Student: The target is L-lysine 2,3-aminomutase from Chromatiales.

Target sequence: MAAIIPDNPSTSQHRADRADEAFAELTTPLVESQIETEDPGDPIARQFRVDPRESLAVPGFDADPVGDLEANAVPGVLHKYRGRALLVLTGACAVHCRYCFRRHFPYGDQRLDEPALDRALDYLAEDSAMREVILSGGDPLVLSTRRLATVLDRLAALPQLHRLRIHSRLPTVSPERIDAALCRMLARFPGQVVLVAHVNHPRELGTESAAAFRRLREAGVTLLNQAVLLDGVNNEVDVLAELSESLFAQGVLPYYLHQLDPVAGAAHFAVDAERGRALVEGLRVRLPGYLVPRFVVEQAGEPSKTPL

Starting binder: SPEKFLKSKEFAEFLKEAKEKSKTISEHTLMREMFDYLEEKIGDEGLFKINPKARMIVSFLFS

Structure prediction before any mutation:
């Protein structure tokens, strides 16, 4: 068994190579254009570049920090809370965020061939209290519009559903995905459609995301943001305030600021809850209430997200 | 034009039937039927252009 070798350039490279093998680096041309390569602490690069610290085991950080495996009602469905469930359609993403709480999730065990997808949709249909289905995963918008339309048609047939929610990073990392066909498909969903965009730093927002969010707004989609509090990225009140302002300039409301889920490999991003509360309090002094996100954490076994 | 269709006699007849249905089916189900009907009559792009108005019409039938 290889021991942990003392820190030096060769050891750090080996740790980075192992981290890349475990969870490959993946970005888009737009994300690459946002990175300031001369800045070794660049907050965009820090989210997507492999870091040797990912290979270090840290007490309290594990593979399933939010209890996804226990919440797995049937393959493809995570049902943690009354009245809403996640439908995991794919493990694929357009980018690999180094702090992703599902980076170790066994997507292979959740493969949704046609029969498995039918069973997942039947599970949702049979719950008369189901009010909201959340498309999540990976990133559900990496699927083709044709594939998504099949799923949405089945969900549209469920009269008990009030809302369709979509968790995605594509509006900012690959905004061309938000095309006319996608928007027409979303607009015709009979319930309300909410897209929760994952954005951590104001530099992730620009002309391309503004156009993508505009197309979504024109389709009647409600736009919210969720961010993760990440050391070296947004652990500063000025950054979080600018993020809120930049989001709203693009028609997106700040919703959640998540305390980092303690997933294995992400410890170097951690910010303690007391610091997070201080940051949000600082935002309340500077911003109107509707531009201040709720600071929250997911605790396995709890009936809802835990306010901090 | 999509807006002109919403003022047509044909659409008015659909609305009479929709009002009766609103007494027995959910707003979700009637919304789906409205969208299916409109897509058939004015196409996918036409429906998209008037989608907010179509939603308001269905919601009004339940108010």
């Amino acid at each position: 068994m290889a021991a942990i070798i003392p820190d030096n350039p060769s050891t750090s490279q080996h740790r980075a190579d192992r981290a890349d093998e475990a969870f490959a680096e993946l970005t888009t041309p737009l994300v690459e254009s946002q990175i300031e390569t001369e800045d070794p602490g660049d907050p965009i690069a820090r989210q997507f570049r492999v870091d040797p610290r990912e290979s270090l085991a840290v007490p309290g950080f594990d593979a399933d920090p939010v209890g996804d495996l226990e919440a797995n009602a049937v393959p493809g469905v995570l049902h943690k809370y009354r009245g809403r469930a996640l439908l995991v359609l794919t493990g694929a993403c357009a980018v690999h965020c180094r702090y992703c709480f599902r980076r170790h999730f066994p997507y292979g065990d959740q493969r949704l061939d046609e029969p498995a997808l039918d069973r997942a949709l039947d599970y949702l249909a049979e719950d008369s209290a189901m009010r909201e289905v959340i498309l999540s995963g990976g990133d559900p918008l990496v699927l083709s519009t044709r594939r998504l339309a099949t799923v949405l048609d089945r969900l549209a047939a469920l009269p008990q559903l009030h809302r369709l929610r979509i968790h995605s990073r594509l509006p900012t990392v690959s905004p061309e995905r938000i095309d006319a066909a996608l928007c027409r498909m979303l607009a015709r969903f009979p319930g309300q459609v909410v897209l929760v965009a994952h954005v951590n730093h104001p530099r992730e927002l620009g002309t391309e995301s503004a156009a993508a969010f505009r197309r979504l707004r024109e389709a009647g989609v409600t736009l919210l943001n969720q961010a993760v509090l990440l050391d070296g990225v947004n652990n500063e009140v000025d950054v979080l305030a600018e993020l809120s302002e930049s989001l709203f300039a693009q028609g997106v409301l700040p919703y959640y600021l998540h305390q980092l889920d303690p997933v294995a490999g992400a410890a170097h991003f951690a910010v303690d809850a007391e610091r997070g509360r201080a940051l949000v309090e600082g935002l309340r002094v500077r911003l109107p209430g509707y531009l201040v996100p709720r600071f929250v954490v997911e605790q396995a076994g709890e009936p809802s997200k835990t306010p901090l | 034009s999509p807006e002109k269709f919403l003022k047509s006699k044909e659409f008015a007849e659909f609305l009479k039937e929709a009002k009766e249905k609103s007494k027995t089916i959910s707003e979700h189900t009637l919304m789906r039927e409205m969208f299916d009907y409109l897509e058939e009559k004015i196409g996918d792009e036409g429906l998209f252009k008037i989608n907010p108005k179509a939603r308001m019409i269905v919601s009004f039938l339940f108010s």

Tutor: Every structure here is computed, and every verdict on binding is a prediction from a modeled interface, not a measurement.

Student: The first candidate changes binder glutamate 39, which forms a salt bridge with target Arg188, to arginine. Does that weaken or strengthen the association?

Tutor: Weakens it, in the prediction. No reliable pose emerges, plausibly because a positive side chain now faces another positive charge. The starting binder remains the template, our best design so far.

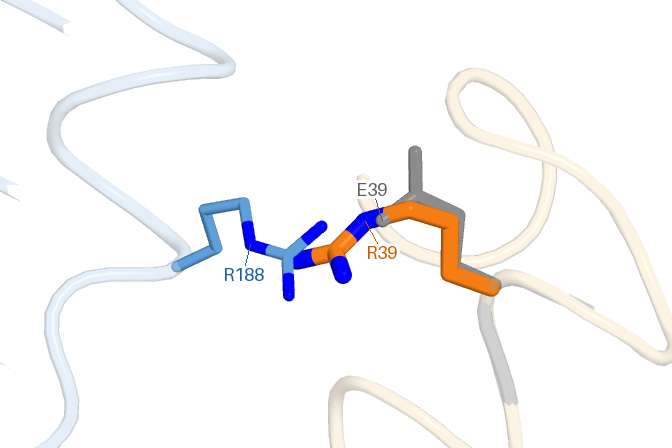
Glutamate 39 to arginine, overlaid on the template's pose near target Arg188, with the old side chain gray, the new one orange and target residues blue. In every panel, a dashed line is a polar contact in that particular model; the text goes by what most predictions agree on, which may be fewer bonds.

Student: Binder Asn51 touches target Ala187 and hydrogen-bonds to its backbone. Would you tag asparagine 51 to aspartate as better, worse or a tie?

Tutor: Worse, as modeled, with an uncertain placement. Aspartate cannot donate a hydrogen bond as asparagine does, and its charge probably sits poorly beside a backbone carbonyl.

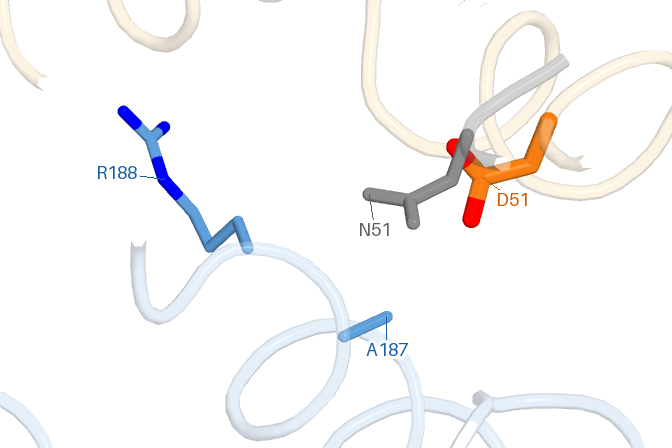
Asparagine 51 to aspartate, overlaid on the template's pose near target Ala187 and Arg188.

Student: Binder Phe35 rests against target Arg188. What is your best estimate for phenylalanine 35 to tryptophan?

Tutor: It weakens binding, by this estimate. The candidate finds no convincing pose, so I can only infer that the larger ring fits badly.

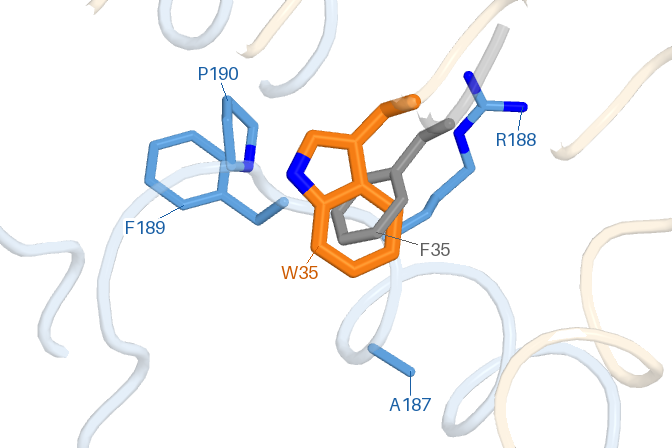
Phenylalanine 35 to tryptophan, overlaid on the template's pose beside target Ala187 through Pro190.

Student: Binder His28 hydrogen-bonds to the backbone of target Ala156, Leu158 and Leu161, while binder Arg32 lies against target Ala156, Ala157 and Pro190. Would ordering histidine 28 to arginine with arginine 32 to lysine give me a better binder?

Tutor: Yes, a better predicted binder, and it becomes the template. Arg28 keeps those hydrogen bonds and adds the backbone of target Leu155. Lys32 keeps the same neighbors, while binder Arg55 loses its bond to target Pro190. Arginine may suit the carbonyls exposed where the target helix ends, but neither mutation is tested alone.

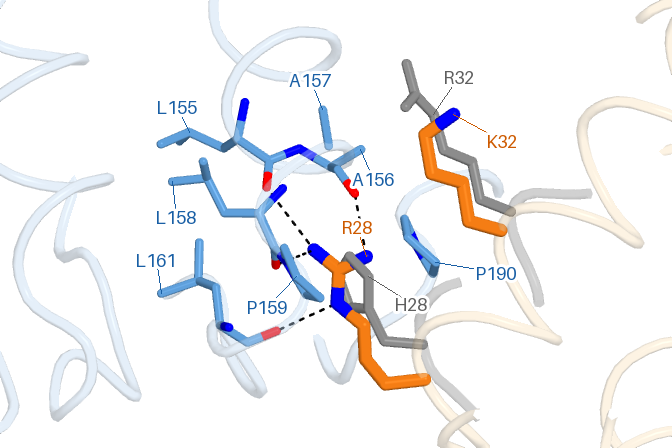
Histidine 28 to arginine and arginine 32 to lysine, with target Leu155 through Pro159, Leu161 and Pro190.

Student: With Arg28 bonding to that backbone and Lys32 packed alongside, does arginine 28 to serine plus lysine 32 to alanine weaken or strengthen the association?

Tutor: Weakens it greatly, the prediction says, leaving no dependable pose. The short side chains probably cannot reach the surface that the long ones cover.

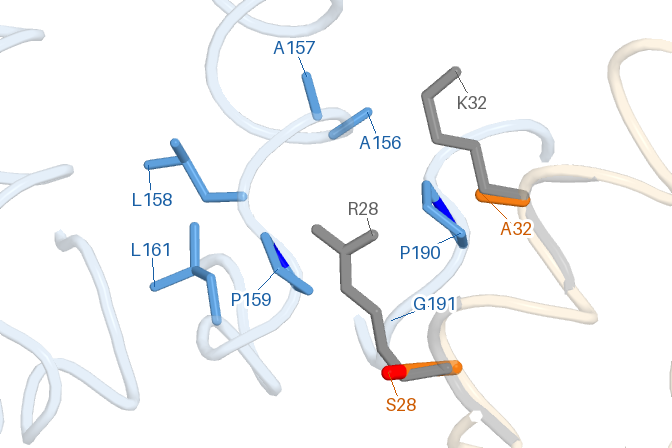
Arginine 28 to serine and lysine 32 to alanine, overlaid on the template's pose near target Ala156, Leu158, Leu161 and Pro190.

Student: Binder Glu39 pairs with target Arg188, and binder Asn51 bonds to target Ala187. How would you tag glutamate 39 to threonine with asparagine 51 to histidine?

Tutor: Better, as computed, and both enter the template. Thr39 only grazes Arg188. His51 touches target Ala187 and Ala219 and hydrogen-bonds to the backbone of target Glu218. Binder Leu47 now meets target Arg188, binder Phe48 reaches target Cys183, and binder Arg55 regains target Pro190, though binder Asp44 loses its salt bridge to target Arg184. The helix bearing His51 may sit more snugly, but the credit belongs to the pair.

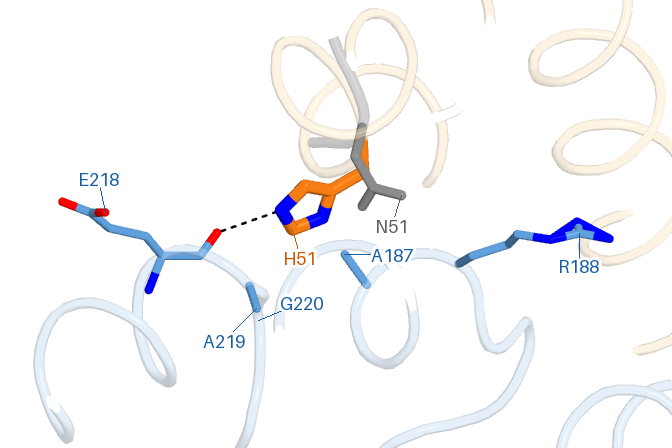
Asparagine 51 to histidine, with target Ala187, Arg188, Glu218, Ala219 and Gly220.

Student: Binder Lys32 touches target Ala156, Ala157 and Pro190, and binder Phe48 sits among target Cys183, Arg184, Ala187, Glu218 and Ala219. What is your estimate for lysine 32 to tryptophan with phenylalanine 48 to methionine?

Tutor: Much weaker binding, by this estimate, with no trustworthy placement. Added bulk at 32, the loss of a flat ring at 48, or both could be responsible.

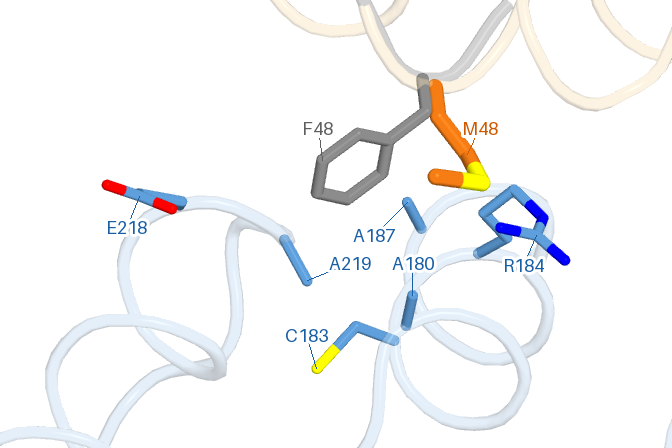
Phenylalanine 48 to methionine, overlaid on the template's pose among target Cys183, Arg184, Ala187, Glu218 and Ala219.

Student: Would ordering just phenylalanine 48 to tryptophan, on that same patch, give me a better binder?

Tutor: No, a far worse one is predicted. Trp48 touches the same residues, but binder Arg28 loses target Pro159, binder Leu47 loses target Arg188, and binder Arg55 loses its bond to target Pro190. The larger ring may shift the binder enough to loosen contacts elsewhere.

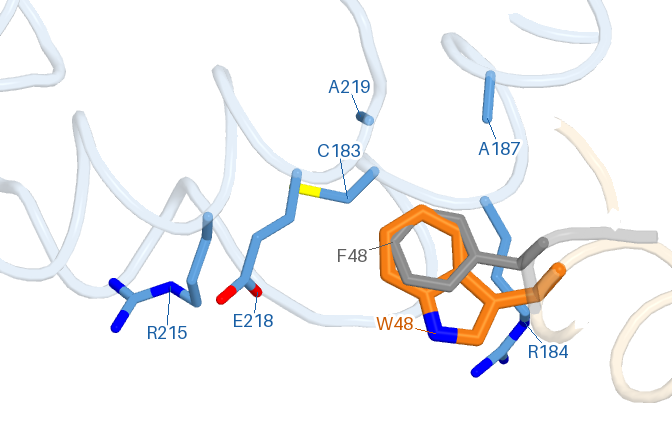
Phenylalanine 48 to tryptophan, with target Cys183, Arg184, Ala187, Glu218 and Ala219.

Student: Binder Met31 leans on target Pro190, and binder His51 contacts target Ala187, Glu218 and Ala219. Does methionine 31 to tryptophan with histidine 51 to arginine weaken or strengthen the association?

Tutor: Weakens it sharply, as modeled, and the pose is unresolved. Both replacements are larger and might crowd the interface, but their effects cannot be separated.

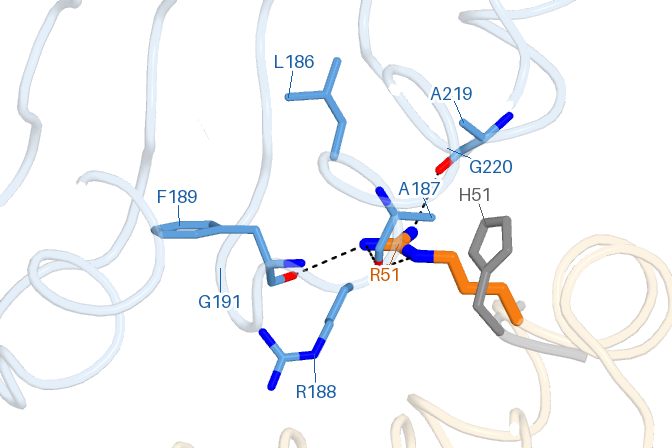
Histidine 51 to arginine, with target Ala187, Arg188, Ala219 and Gly220.

Student: Binder Phe35 covers target Arg188, Phe189 and Pro190, while binder Phe48 occupies the patch around target Ala187. Better, worse or tie for phenylalanine 35 to lysine with phenylalanine 48 to arginine?

Tutor: Far worse, in the prediction, with no settled pose. The likely cost is trading aromatic packing for positive charges near target Arg184 and Arg188.

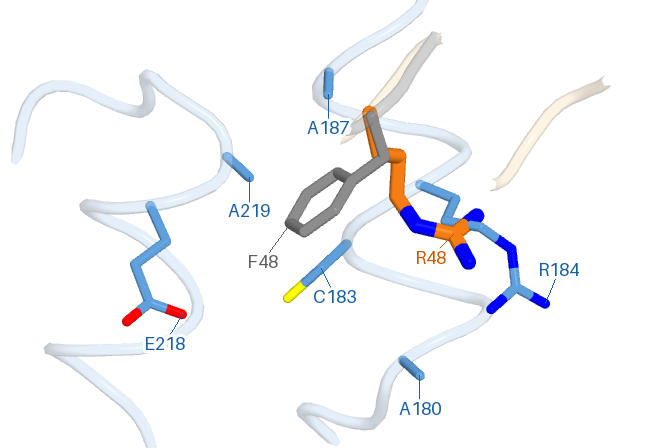
Phenylalanine 48 to arginine, overlaid on the template's pose among target Cys183, Arg184, Ala187 and Ala219.

Student: Binder Leu47 lies against target Arg188. Do you estimate that leucine 47 to methionine strengthens, weakens or preserves binding?

Tutor: Weakens it greatly, by this estimate, and no credible pose appears. Branched leucine may fit better than flexible methionine, but the contacts do not explain so large an effect.

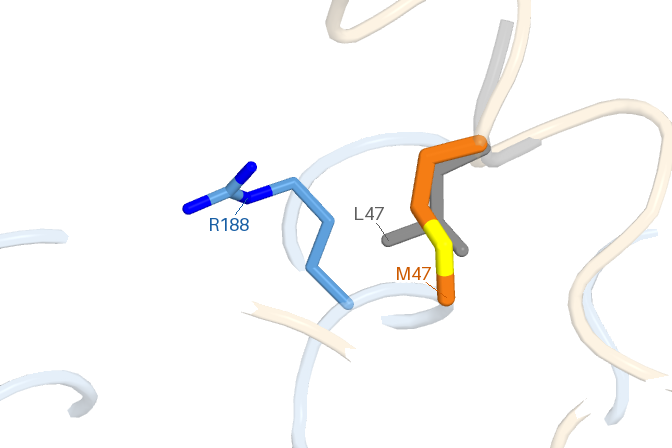
Leucine 47 to methionine, beside target Arg188.

Student: Binder Arg28 now bonds to the backbone of target Ala156, Leu158 and Leu161 and touches target Pro159 and Pro190. Would ordering arginine 28 to alanine give me a better binder?

Tutor: No, expect a far worse one, with no reliable placement. Alanine's side chain cannot hydrogen-bond, and this lone mutation supports the idea that Arg28 is an anchor.

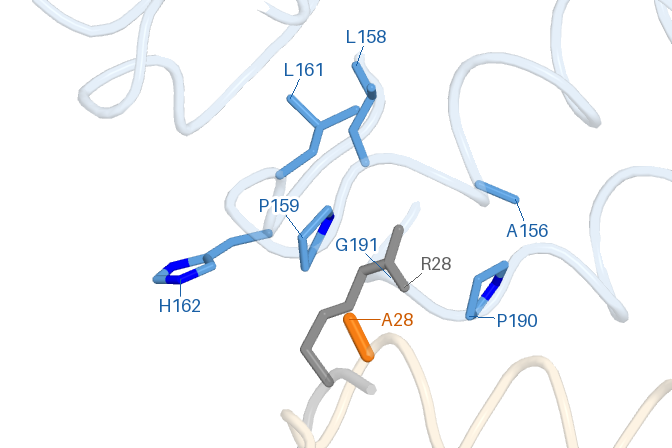
Arginine 28 to alanine, with target Ala156, Leu158, Pro159, Leu161 and Pro190.

Student: Binder Pro52 makes no consistent contact with the target. Does proline 52 to lysine weaken or strengthen the association?

Tutor: Strengthens it, as computed, so Lys52 joins the template. It hydrogen-bonds to the backbone of target Arg217. The long donor probably extends the interface, and removing proline may also help the binder's helix.

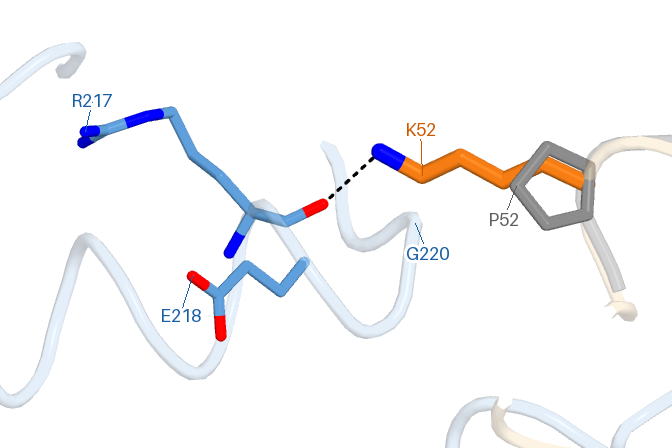
Proline 52 to lysine, with target Arg217, Glu218 and Gly220.

Student: Binder Glu45 rests against target Arg184. How would you tag glutamate 45 to histidine?

Tutor: Far worse, as predicted, with the pose in doubt. Although Glu45 shows no salt bridge, its negative charge may complement this arginine-rich surface.

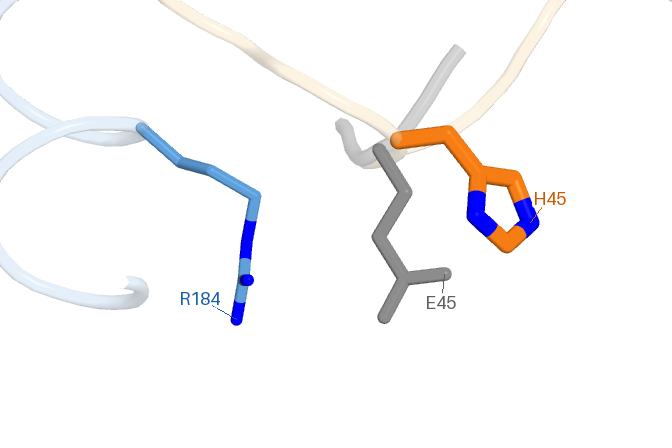
Glutamate 45 to histidine, overlaid on the template's pose beside target Arg184.

Student: Binder His51 bonds to the backbone of target Glu218, and binder Arg55 to that of target Ala187, Phe189, Pro190 and Gly191. What is your estimate for histidine 51 to glutamine with arginine 55 to glutamine?

Tutor: Much weaker binding, by this estimate, without a clear pose. Glutamine probably cannot match arginine's reach and spread of donors, though losing the histidine ring may also matter.

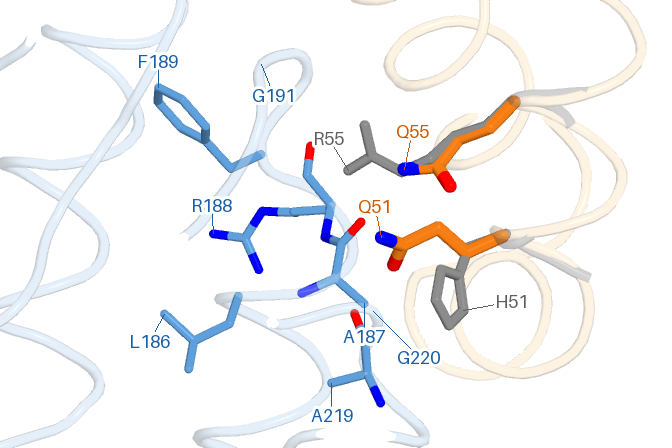
Histidine 51 to glutamine and arginine 55 to glutamine, overlaid on the template's pose near target Ala187, Phe189, Gly191 and Ala219.

Student: Which design comes out best overall?

Tutor: The template carrying Arg28, Lys32, Thr39, His51 and Lys52. Its interface is confidently modeled, and it is predicted to bind far better than the start.

Final binder: SPEKFLKSKEFAEFLKEAKEKSKTISERTLMKEMFDYLTEKIGDEGLFKIHKKARMIVSFLFS

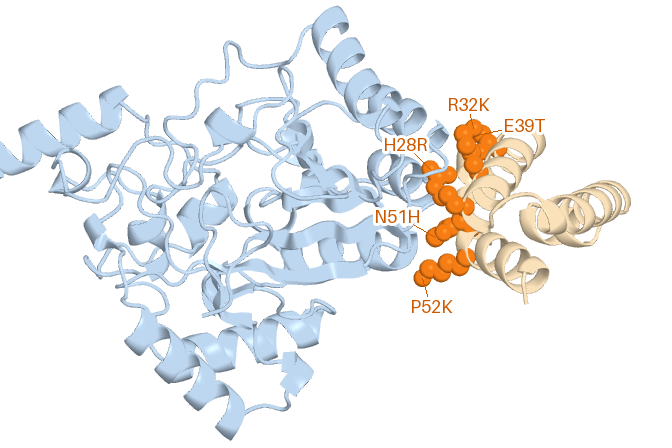
The final complex, with the target pale blue, the binder pale orange and side chains that differ from the start as orange spheres.

Student: What does this target want from a binder?

Tutor: The predictions favor hydrogen-bond donors that reach the target's backbone where helices give way to loops. Binder Arg28 serves target Ala156, Leu158 and Leu161, and binder Arg55 serves target Ala187 and Phe189 through Gly191. Binder His51 and Lys52 reach target Glu218 and Arg217, respectively.

They also favor closely sized packing groups: binder Met31, Phe35 and the long Lys32 side chain around target Pro190, binder Leu47 against target Arg188, and binder Phe48 between target Cys183 and Ala219. Acidic binder residues suit the arginines, with Asp44 finally pairing with target Arg188 and Glu45 beside target Arg184, although Glu39 can give way to threonine when His51 comes with it.

The predictions argue against tryptophan at binder positions 35 or 48, methionine at 47, a short side chain at 28, aspartate at 51, arginine at 39 and histidine at 45. The individual needs of positions 31, 32 and 55 are less certain, because they change only alongside other mutations.